# Nanobody substitutions against signal peptidase I

The target is signal peptidase I.

Target sequence: MSKFGRFGLVAVAGESMEPTFLNGDWLLVIWGAALKATNAVVIEREDRPGVFLVKRITRIENGKYWVEGDNKNRSTDSRTWGTLDEKEIVARVILRVRKGR

Starting nanobody, numbered sequentially and not by an antibody scheme: QLQLVESGGGLVQAGGSLRLSCTASGSAEPMGWFRQGPGKEREFVAVIRLADGYTYYVDSVKGRFTISRDNAKNTLYLQMNSLKSEDTAVYYCAAQPRLYVPEPFYWGKGTRVTVSS

Co-folded model of the target and the binder:
């Protein structure tokens, strides 16, 4: 498989990215892509394997990533966990493929 | 392992039409089309959700391309109308076995589409 095979779709669960992404939305994502502040990303925390969340990188500090949900009042994120390592950033969101709602 | 086989590519004049097909060896949800032009990165074209037939297209093909699926034949189609030279690319079928598990698409080998003026 070439480097071009790293795309996928994921479904949004929960409210932490409202109003940007809604529960049940589909997101086109890419594994192994360059990351910058403002990107929405899929994360998997090292201490919670198998649990995937969608958050936004709000800043990058010394190679570490601070992430928050767009719905600040309904998101548990770096305000609780601190920064994440790059390996905890699984994929970058490219665009929303919205299920009609 | 899910296998995808594309067909239907070829040489066509600008303004023409072409229909691509992709047969999957097993169940997949969702399925879609990507393309890669000469010297370019692979780009998203269209996706269809099996369960309800929801479709989504990149803006550059909206109104010209139609994605559809024959569930009984496990076959995905891309009807391409009003073709432009910019549509020249290798077109790839893409599919996931499960929507709710984050994993990269499985890919076909591609089918070449060349649009001449």
């Amino acid at each position: 498989m070439s480097k071009f095979g790293r795309f996928g779709l994921v479904a949004v669960a929960g409210e932490s990215m409202e109003p940007t992404f809604l529960n049940g939305d589909w997101l086109l994502v890419i594994w192994g892509a360059a990351l910058k502040a403002t990107n929405a990303v899929v994360i998997e925390r090292e201490d919670r394997p198998g649990v995937f969340l969608v958050k936004r990188i709000t800043r990058i500090e010394n190679g570490k990533y601070w992430v928050e949900g767009d719905n600040k009042n309904r998101s548990t994120d770096s305000r609780t966990w601190g920064t994440l390592d790059e390996k905890e950033i699984v994929a970058r969101v490219i665009l929303r493929v919205r299920k009609g709602r | 392992q899910l296998q995808l086989v594309e067909s239907g590519g070829g040489l066509v004049q600008a303004g023409g039409s072409l229909r691509l097909s992709c047969t999957a060896s097993g169940s997949a949800e969702p399925m879609g089309w990507f393309r890669q032009g000469p010297g370019k990165e692979r780009e998203f074209v269209a996706v269809i959700r099996l369960a309800d037939g929801y479709t989504y297209y990149v803006d550059s093909v909206k109104g010209r391309f139609t994605i559809s699926r024959d569930n009984a034949k496990n076959t995905l189609y891309l009807q391409m109308n009003s073709l432009k030279s910019e549509d020249t690319a290798v077109y790839y079928c893409a599919a996931q076995p499960r929507l709710y598990v984050p994993e990269p698409f499985y890919w076909g080998k591609g089918t070449r589409v060349t649009v001449s003026s």

Every structure and binding effect described here is a computational prediction, not a measurement.

## CDR2 and the target's C-terminal strand

Step 1 is Y54M, in the binder's CDR2. Y54 lies against target V97, R98 and K99 and hydrogen-bonds to the R98 backbone. The binder carrying Y54M is predicted to match the starting sequence in binding the target. M54 touches only target K99, and binder R49 loses its contact with that lysine. The tyrosine's additional contacts appear to contribute little. The starting design remains the parent sequence, the best so far and the basis for the next substitution.

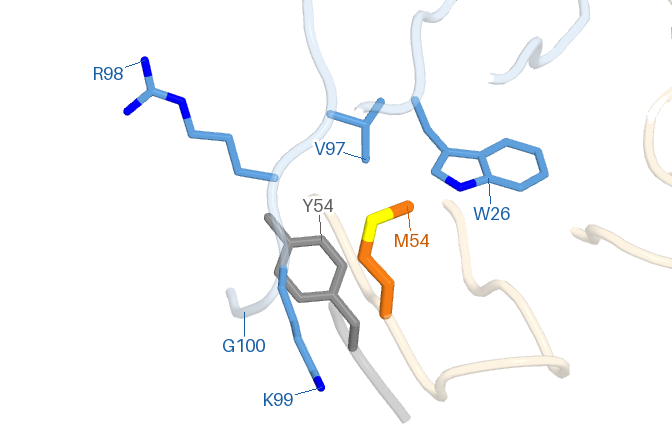
Y54M near target W26, V97, R98 and K99, with the old side chain in gray, the new one in orange and target residues in blue. Only one of the repeated predictions is pictured each time, with dashes for its possible hydrogen bonds; some don't hold up in repeat predictions, and the text doesn't count them.

Step 2 is R49F, also in CDR2. R49 rests on target W26 and K99, with its positive charge close to that of the lysine. The predicted binding outcome, with the parent sequence as the point of comparison, is a large gain. F49 sits against target W26, V97 and R98. Binder D52 gains a salt bridge to target R98, and the Y54 hydrogen bond moves to the target's V97 backbone. The ring probably helps both by removing charge repulsion and by covering a largely nonpolar patch. R49F is carried forward.

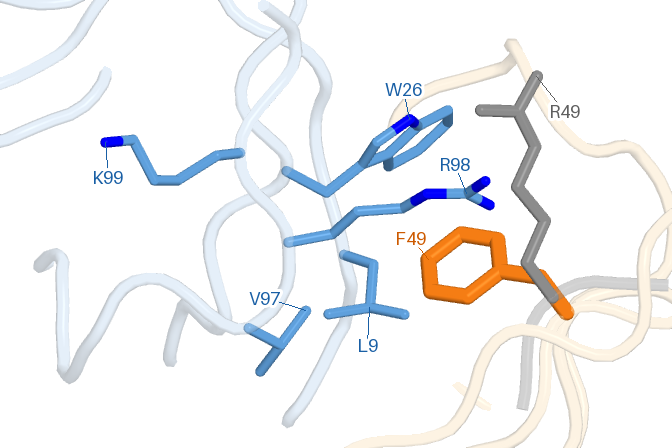
R49F among target L9, W26, V97, R98 and K99.

## CDR3, target W31 and the N-terminal strand

Step 3 is E103T, in CDR3, where E103 only grazes target G8 and W31. The E103T variant is predicted to bind about as well as the parent sequence. T103 makes the same faint contacts, which suggests that neither side chain does much at the interface. E103 stays.

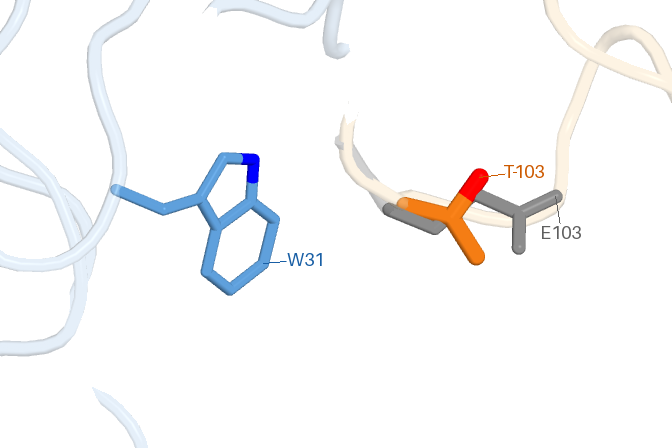
E103T beside target W31.

Step 4 is P102A, at the neighboring CDR3 position, where the proline leans on target W31 and F52. Set against the parent sequence, the variant is indistinguishable in computed binding. A102 reaches both aromatic residues, so the proline ring seems unnecessary for this contact. The substitution is not kept.

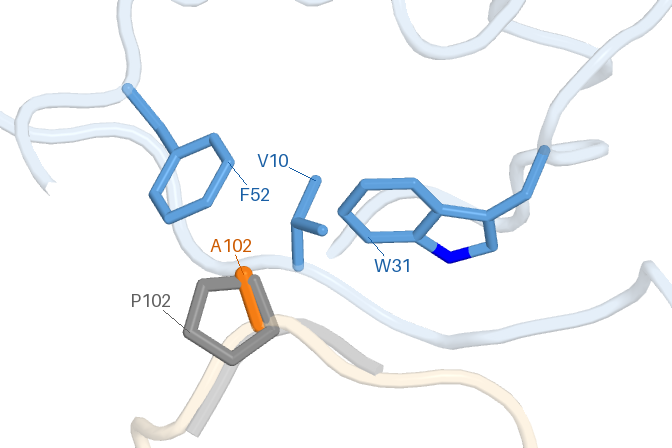
P102A with target V10, W31 and F52.

Step 5 is F105N, near the end of CDR3. F105 covers F7, G8 and L9 on the target's N-terminal strand, and its backbone hydrogen-bonds to that of F7. For the binder carrying F105N, predicted association is strongly disfavored relative to the parent sequence. N105 keeps the hydrogen bond and the F7 contact but no longer reaches G8 or L9. A glycine in a strand leaves room for a ring to lie flat, and a short polar amide probably cannot fill that space. F105 stays.

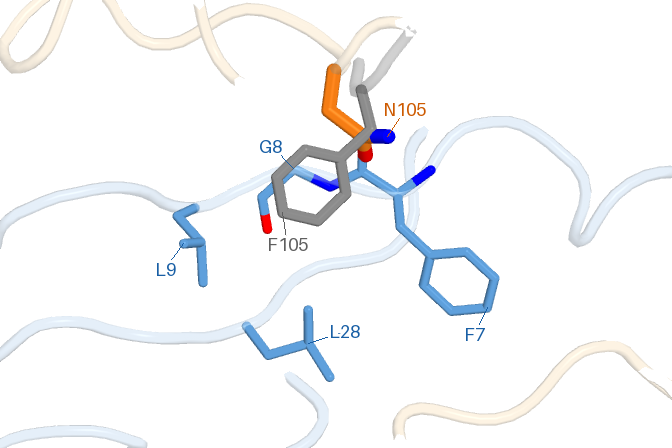
F105N with target F7, G8, L9 and L28.

Step 6 is Q96F, early in CDR3. Q96 touches target L9 and hydrogen-bonds to its backbone. According to the structural model, Q96F sharply decreases binding relative to the parent sequence. F96 contacts target L9 and L28, but the hydrogen bond is gone and the binder shifts, with binder L99 leaving target W26 and binder R42 leaving target F4. The ring likely deprives a backbone group of its polar partner and is too bulky for the original fit. Q96 is retained.

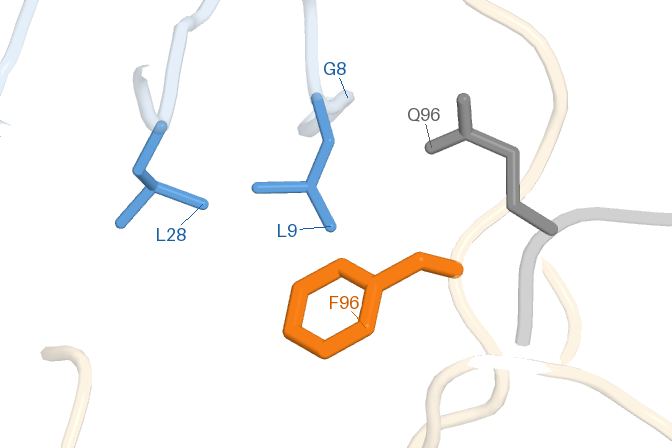
Q96F next to target G8, L9 and L28.

## Around target L9, W26 and V97

Step 7 is P30A, in CDR1, where the proline rests on target L9. The binder carrying P30A is predicted to outperform the parent sequence in binding. A30 only brushes L9, while elsewhere binder R42 gains a hydrogen bond to the backbone of target F4 and binder W107 gains contact with F4. The local contacts do not explain the improvement, although a smaller, less constrained residue may let the binder settle differently. P30A joins R49F in the parent sequence.

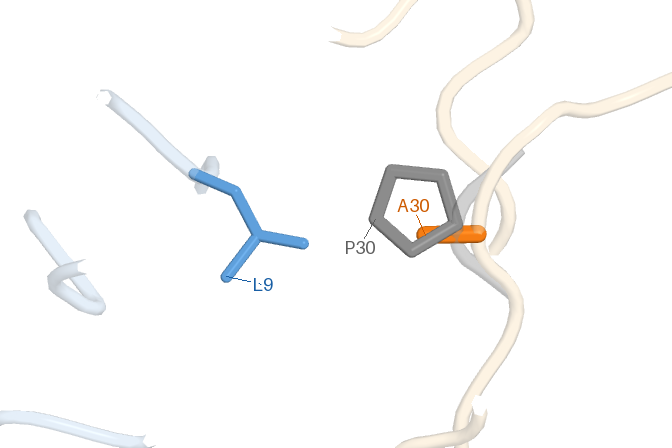
P30A beside target L9.

Step 8 is F49R, which returns arginine to this CDR2 position. F49 now contacts target L9, W26, V97 and R98. Compared with the parent sequence, the computed binding outcome is a large loss. R49 touches only W26, and both the D52 salt bridge to target R98 and the Y54 hydrogen bond to target V97 disappear. This mirrors step 2 and supports the inference that a nonpolar patch bordered by basic residues suits a neutral ring better than another positive charge. F49 stays.

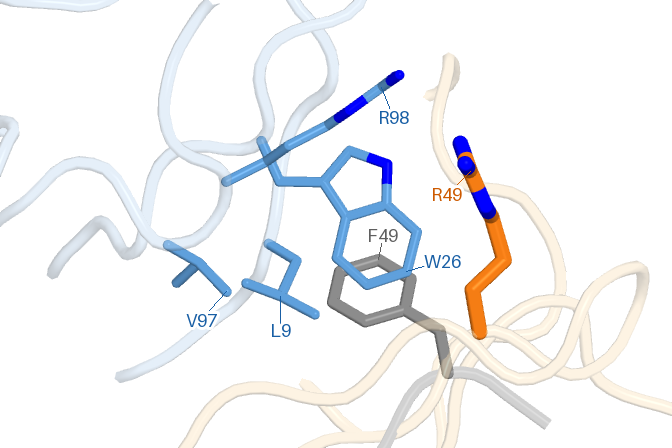
F49R among target L9, W26, V97 and R98.

Step 9 is Y100S, in the middle of CDR3, where the tyrosine lies against target W26. The Y100S variant is expected to bind about as well as the parent sequence. S100 makes no lasting contact with the target. The tyrosine may be dispensable because binder F49 and L99 also cover W26. The parent sequence is unchanged.

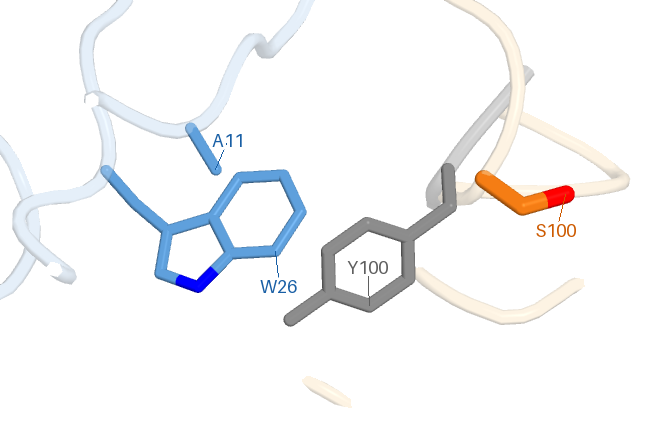
Y100S with target A11 and W26.

Step 10 is V47K, at the start of the CDR2 region, where the valine meets target V97. When the variant is set against the parent sequence, its predicted binding is far inferior. The model cannot place this binder on the target reliably, so no contacts can be assigned to K47. A plausible reason is that a long, charged side chain does not fit a close nonpolar contact. V47 is retained.

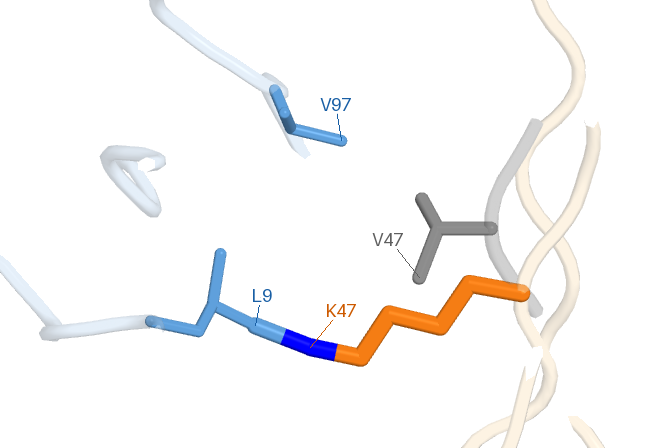
V47K with target L9 and V97.

Step 11 is Y100F, which removes the hydroxyl from the CDR3 tyrosine that touches target W26. For this binder, modelled association is on par with the parent sequence. F100 preserves the W26 contact. Together with Y100S, this suggests that neither the hydroxyl nor the ring adds much. Y100 stays.

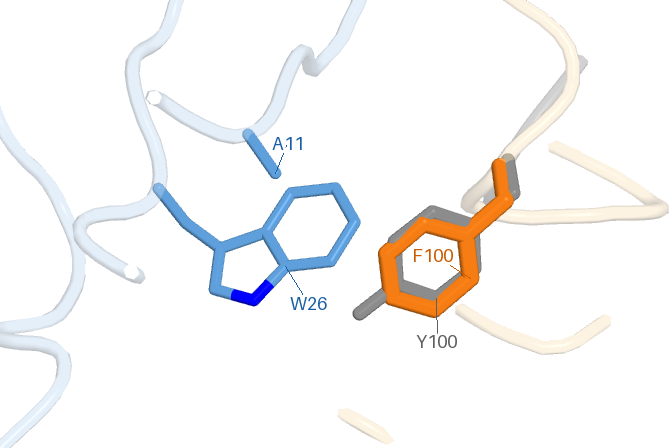
Y100F near target A11 and W26.

## The CDR3 and CDR2 flanks of the interface

Step 12 is E103Y. In the current parent sequence, this CDR3 glutamate skims target F7, G8 and W31. According to the structural model, E103Y leaves binding essentially unaffected. Even the larger Y103 makes only glancing contact with G8 and W31, so the position seems poorly placed to engage the target. The substitution is not kept.

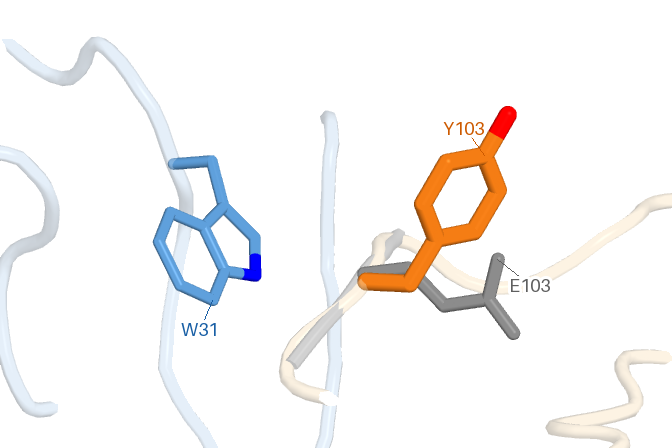
E103Y beside target W31.

Step 13 is Y54I, in CDR2. Y54 now rests on target R98 and hydrogen-bonds to the backbone of target V97. The binder carrying Y54I matches the parent sequence in predicted binding. I54 keeps the R98 contact and gives up the hydrogen bond. As with methionine in step 1, a nonpolar side chain lying along a basic target residue appears sufficient. Y54 stays.

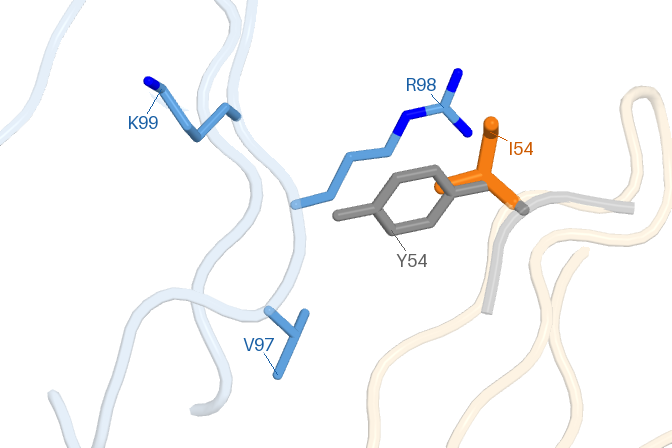
Y54I along target V97, R98 and K99.

Step 14 is P104D, in CDR3, where the proline sits against target R6 and W31. The predicted binding outcome relative to the parent sequence is a loss. D104 still touches R6 and forms a salt bridge with it, but the W31 contact is gone. The charge pair, probably exposed to water, does not seem to replace the proline's nonpolar contact or its restraint on the backbone. P104 is retained.

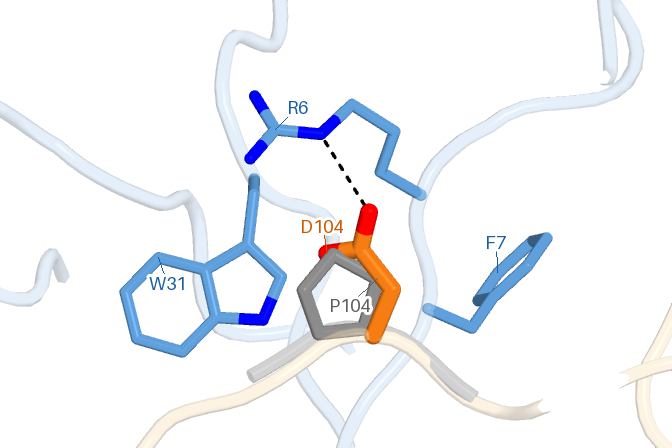
P104D with target R6, F7 and W31.

Step 15 is P102N, replacing the CDR3 proline that touches target W31 and F52. The P102N variant binds about as well as the parent sequence in the prediction. N102 keeps W31 and loses F52. With alanine also tolerated, this position appears to need neither rigidity nor a strictly nonpolar side chain. The parent sequence is unchanged.

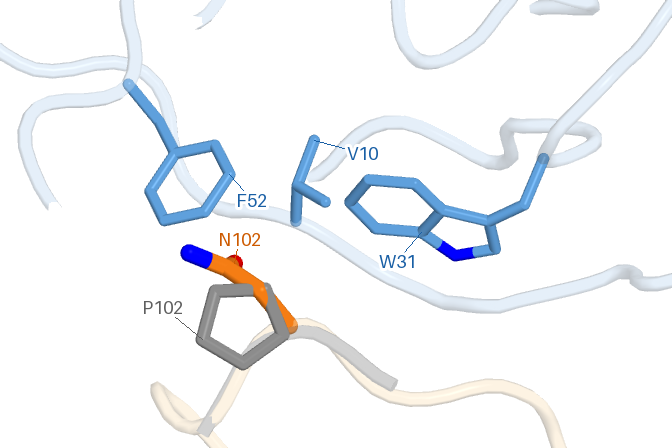
P102N near target V10, W31 and F52.

Step 16 is F105P. In CDR3, F105 now spans target F7, G8, L9 and L28 and keeps its backbone hydrogen bond with F7. Set against the parent sequence, the variant is far inferior in computed binding. P105 touches only F7 and loses the hydrogen bond, consistent with proline having no backbone NH to donate. Binder P104 also leaves target R6, and binder V47 leaves target V97. Both the missing aromatic ring and the broken backbone pairing probably contribute. F105 stays.

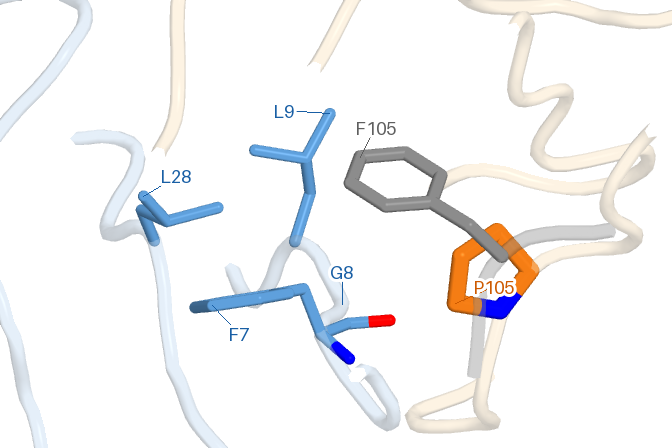
F105P with target F7, G8, L9 and L28.

Step 17 is Y56W, at the far end of CDR2, where the tyrosine contacts target V97. For the binder carrying Y56W, predicted association is on par with the parent sequence. W56 reaches target L95 as well as V97, while binder R42 loses its hydrogen bond to target F4 and its contact with target F7. There appears to be room for a larger ring, but no net benefit from it. Y56 is retained.

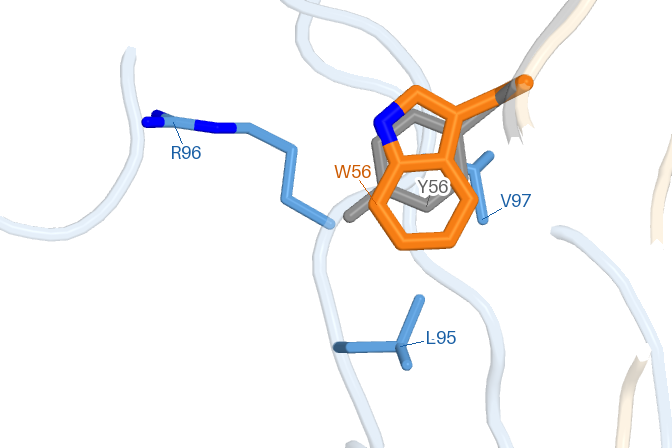
Y56W along target L95, R96 and V97.

Step 18 is P104E, again replacing the CDR3 proline that lies on target R6 and W31. According to the structural model, P104E decreases binding relative to the parent sequence. E104 finds no stable partner on the target. Binder P102 leaves target F52, and binder F105 loses its backbone hydrogen bond with target F7. Both acidic replacements give up the W31 contact, which suggests that the proline's fit there matters, and it may also help position its neighbors. P104 stays.

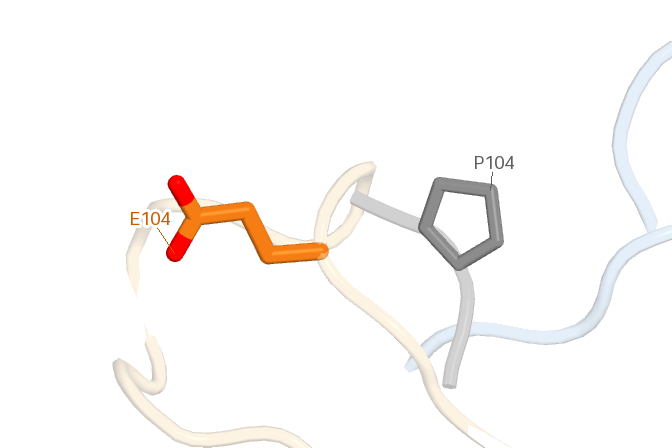
P104E, with the parent binder superposed on the variant's pose and no target residue near enough to draw.

Step 19 is F105N, this time in a parent sequence that includes P30A. F105 covers target F7, G8, L9 and L28 and pairs with the F7 backbone. The binder carrying F105N is predicted to underperform the parent sequence, clearly though less severely than in step 5. N105 keeps the F7 contact and backbone pairing and adds a backbone hydrogen bond to target R6, but it leaves G8, L9 and L28. Hydrogen bonds apparently do not make up for the ring's coverage. The substitution is not kept.

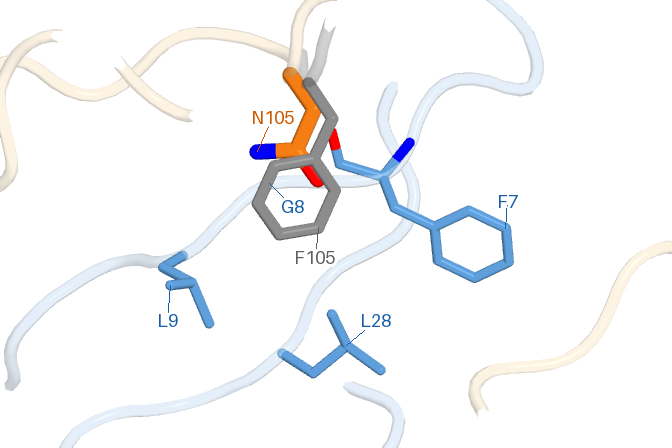
F105N in the P30A/R49F binder, with target F7, G8, L9 and L28.

## The whole interface

The highest-ranked design in the series is P30A/R49F. It is predicted to bind far better than the starting nanobody, and its interface is modelled with confidence.

Final sequence: QLQLVESGGGLVQAGGSLRLSCTASGSAEAMGWFRQGPGKEREFVAVIFLADGYTYYVDSVKGRFTISRDNAKNTLYLQMNSLKSEDTAVYYCAAQPRLYVPEPFYWGKGTRVTVSS

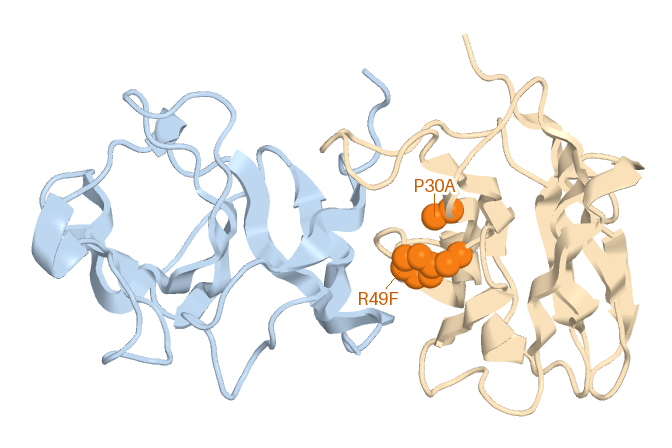
The whole P30A/R49F complex, with the target in pale blue, the binder in pale orange and the two substituted side chains as orange spheres.

## What this target wants from a binder

The predictions favor a binder that covers the nonpolar face of the target's strands, formed by F7, G8, L9, W26, L28 and V97, while hydrogen-bonding to the backbone of the N-terminal strand. Two binder phenylalanines carry much of this interface. F49 spans target L9, W26, V97 and R98, and F105 lies over target F7 to L9 while pairing with the F7 backbone.

Around them, the predictions favor a compact nonpolar valine at binder position 47, a glutamine at 96 that can hydrogen-bond to the target's L9 backbone, and a proline at 104 against target R6 and W31. Alanine is preferred to proline at position 30, for reasons the contacts leave unclear. Binder F34, R42, F44, D52, Y92, L99 and W107 also touch the target, but no step tests them.

Binder positions 54, 56, 100, 102 and 103 accept every replacement tried with little predicted change, so a contact in the model does not by itself show that a residue matters. The predictions argue against arginine at 49, lysine at 47, a bulky ring at 96, an acidic residue at 104, and asparagine or proline at 105. On this surface, they favor keeping well-fitted nonpolar contacts over trading them for an added salt bridge or hydrogen bond.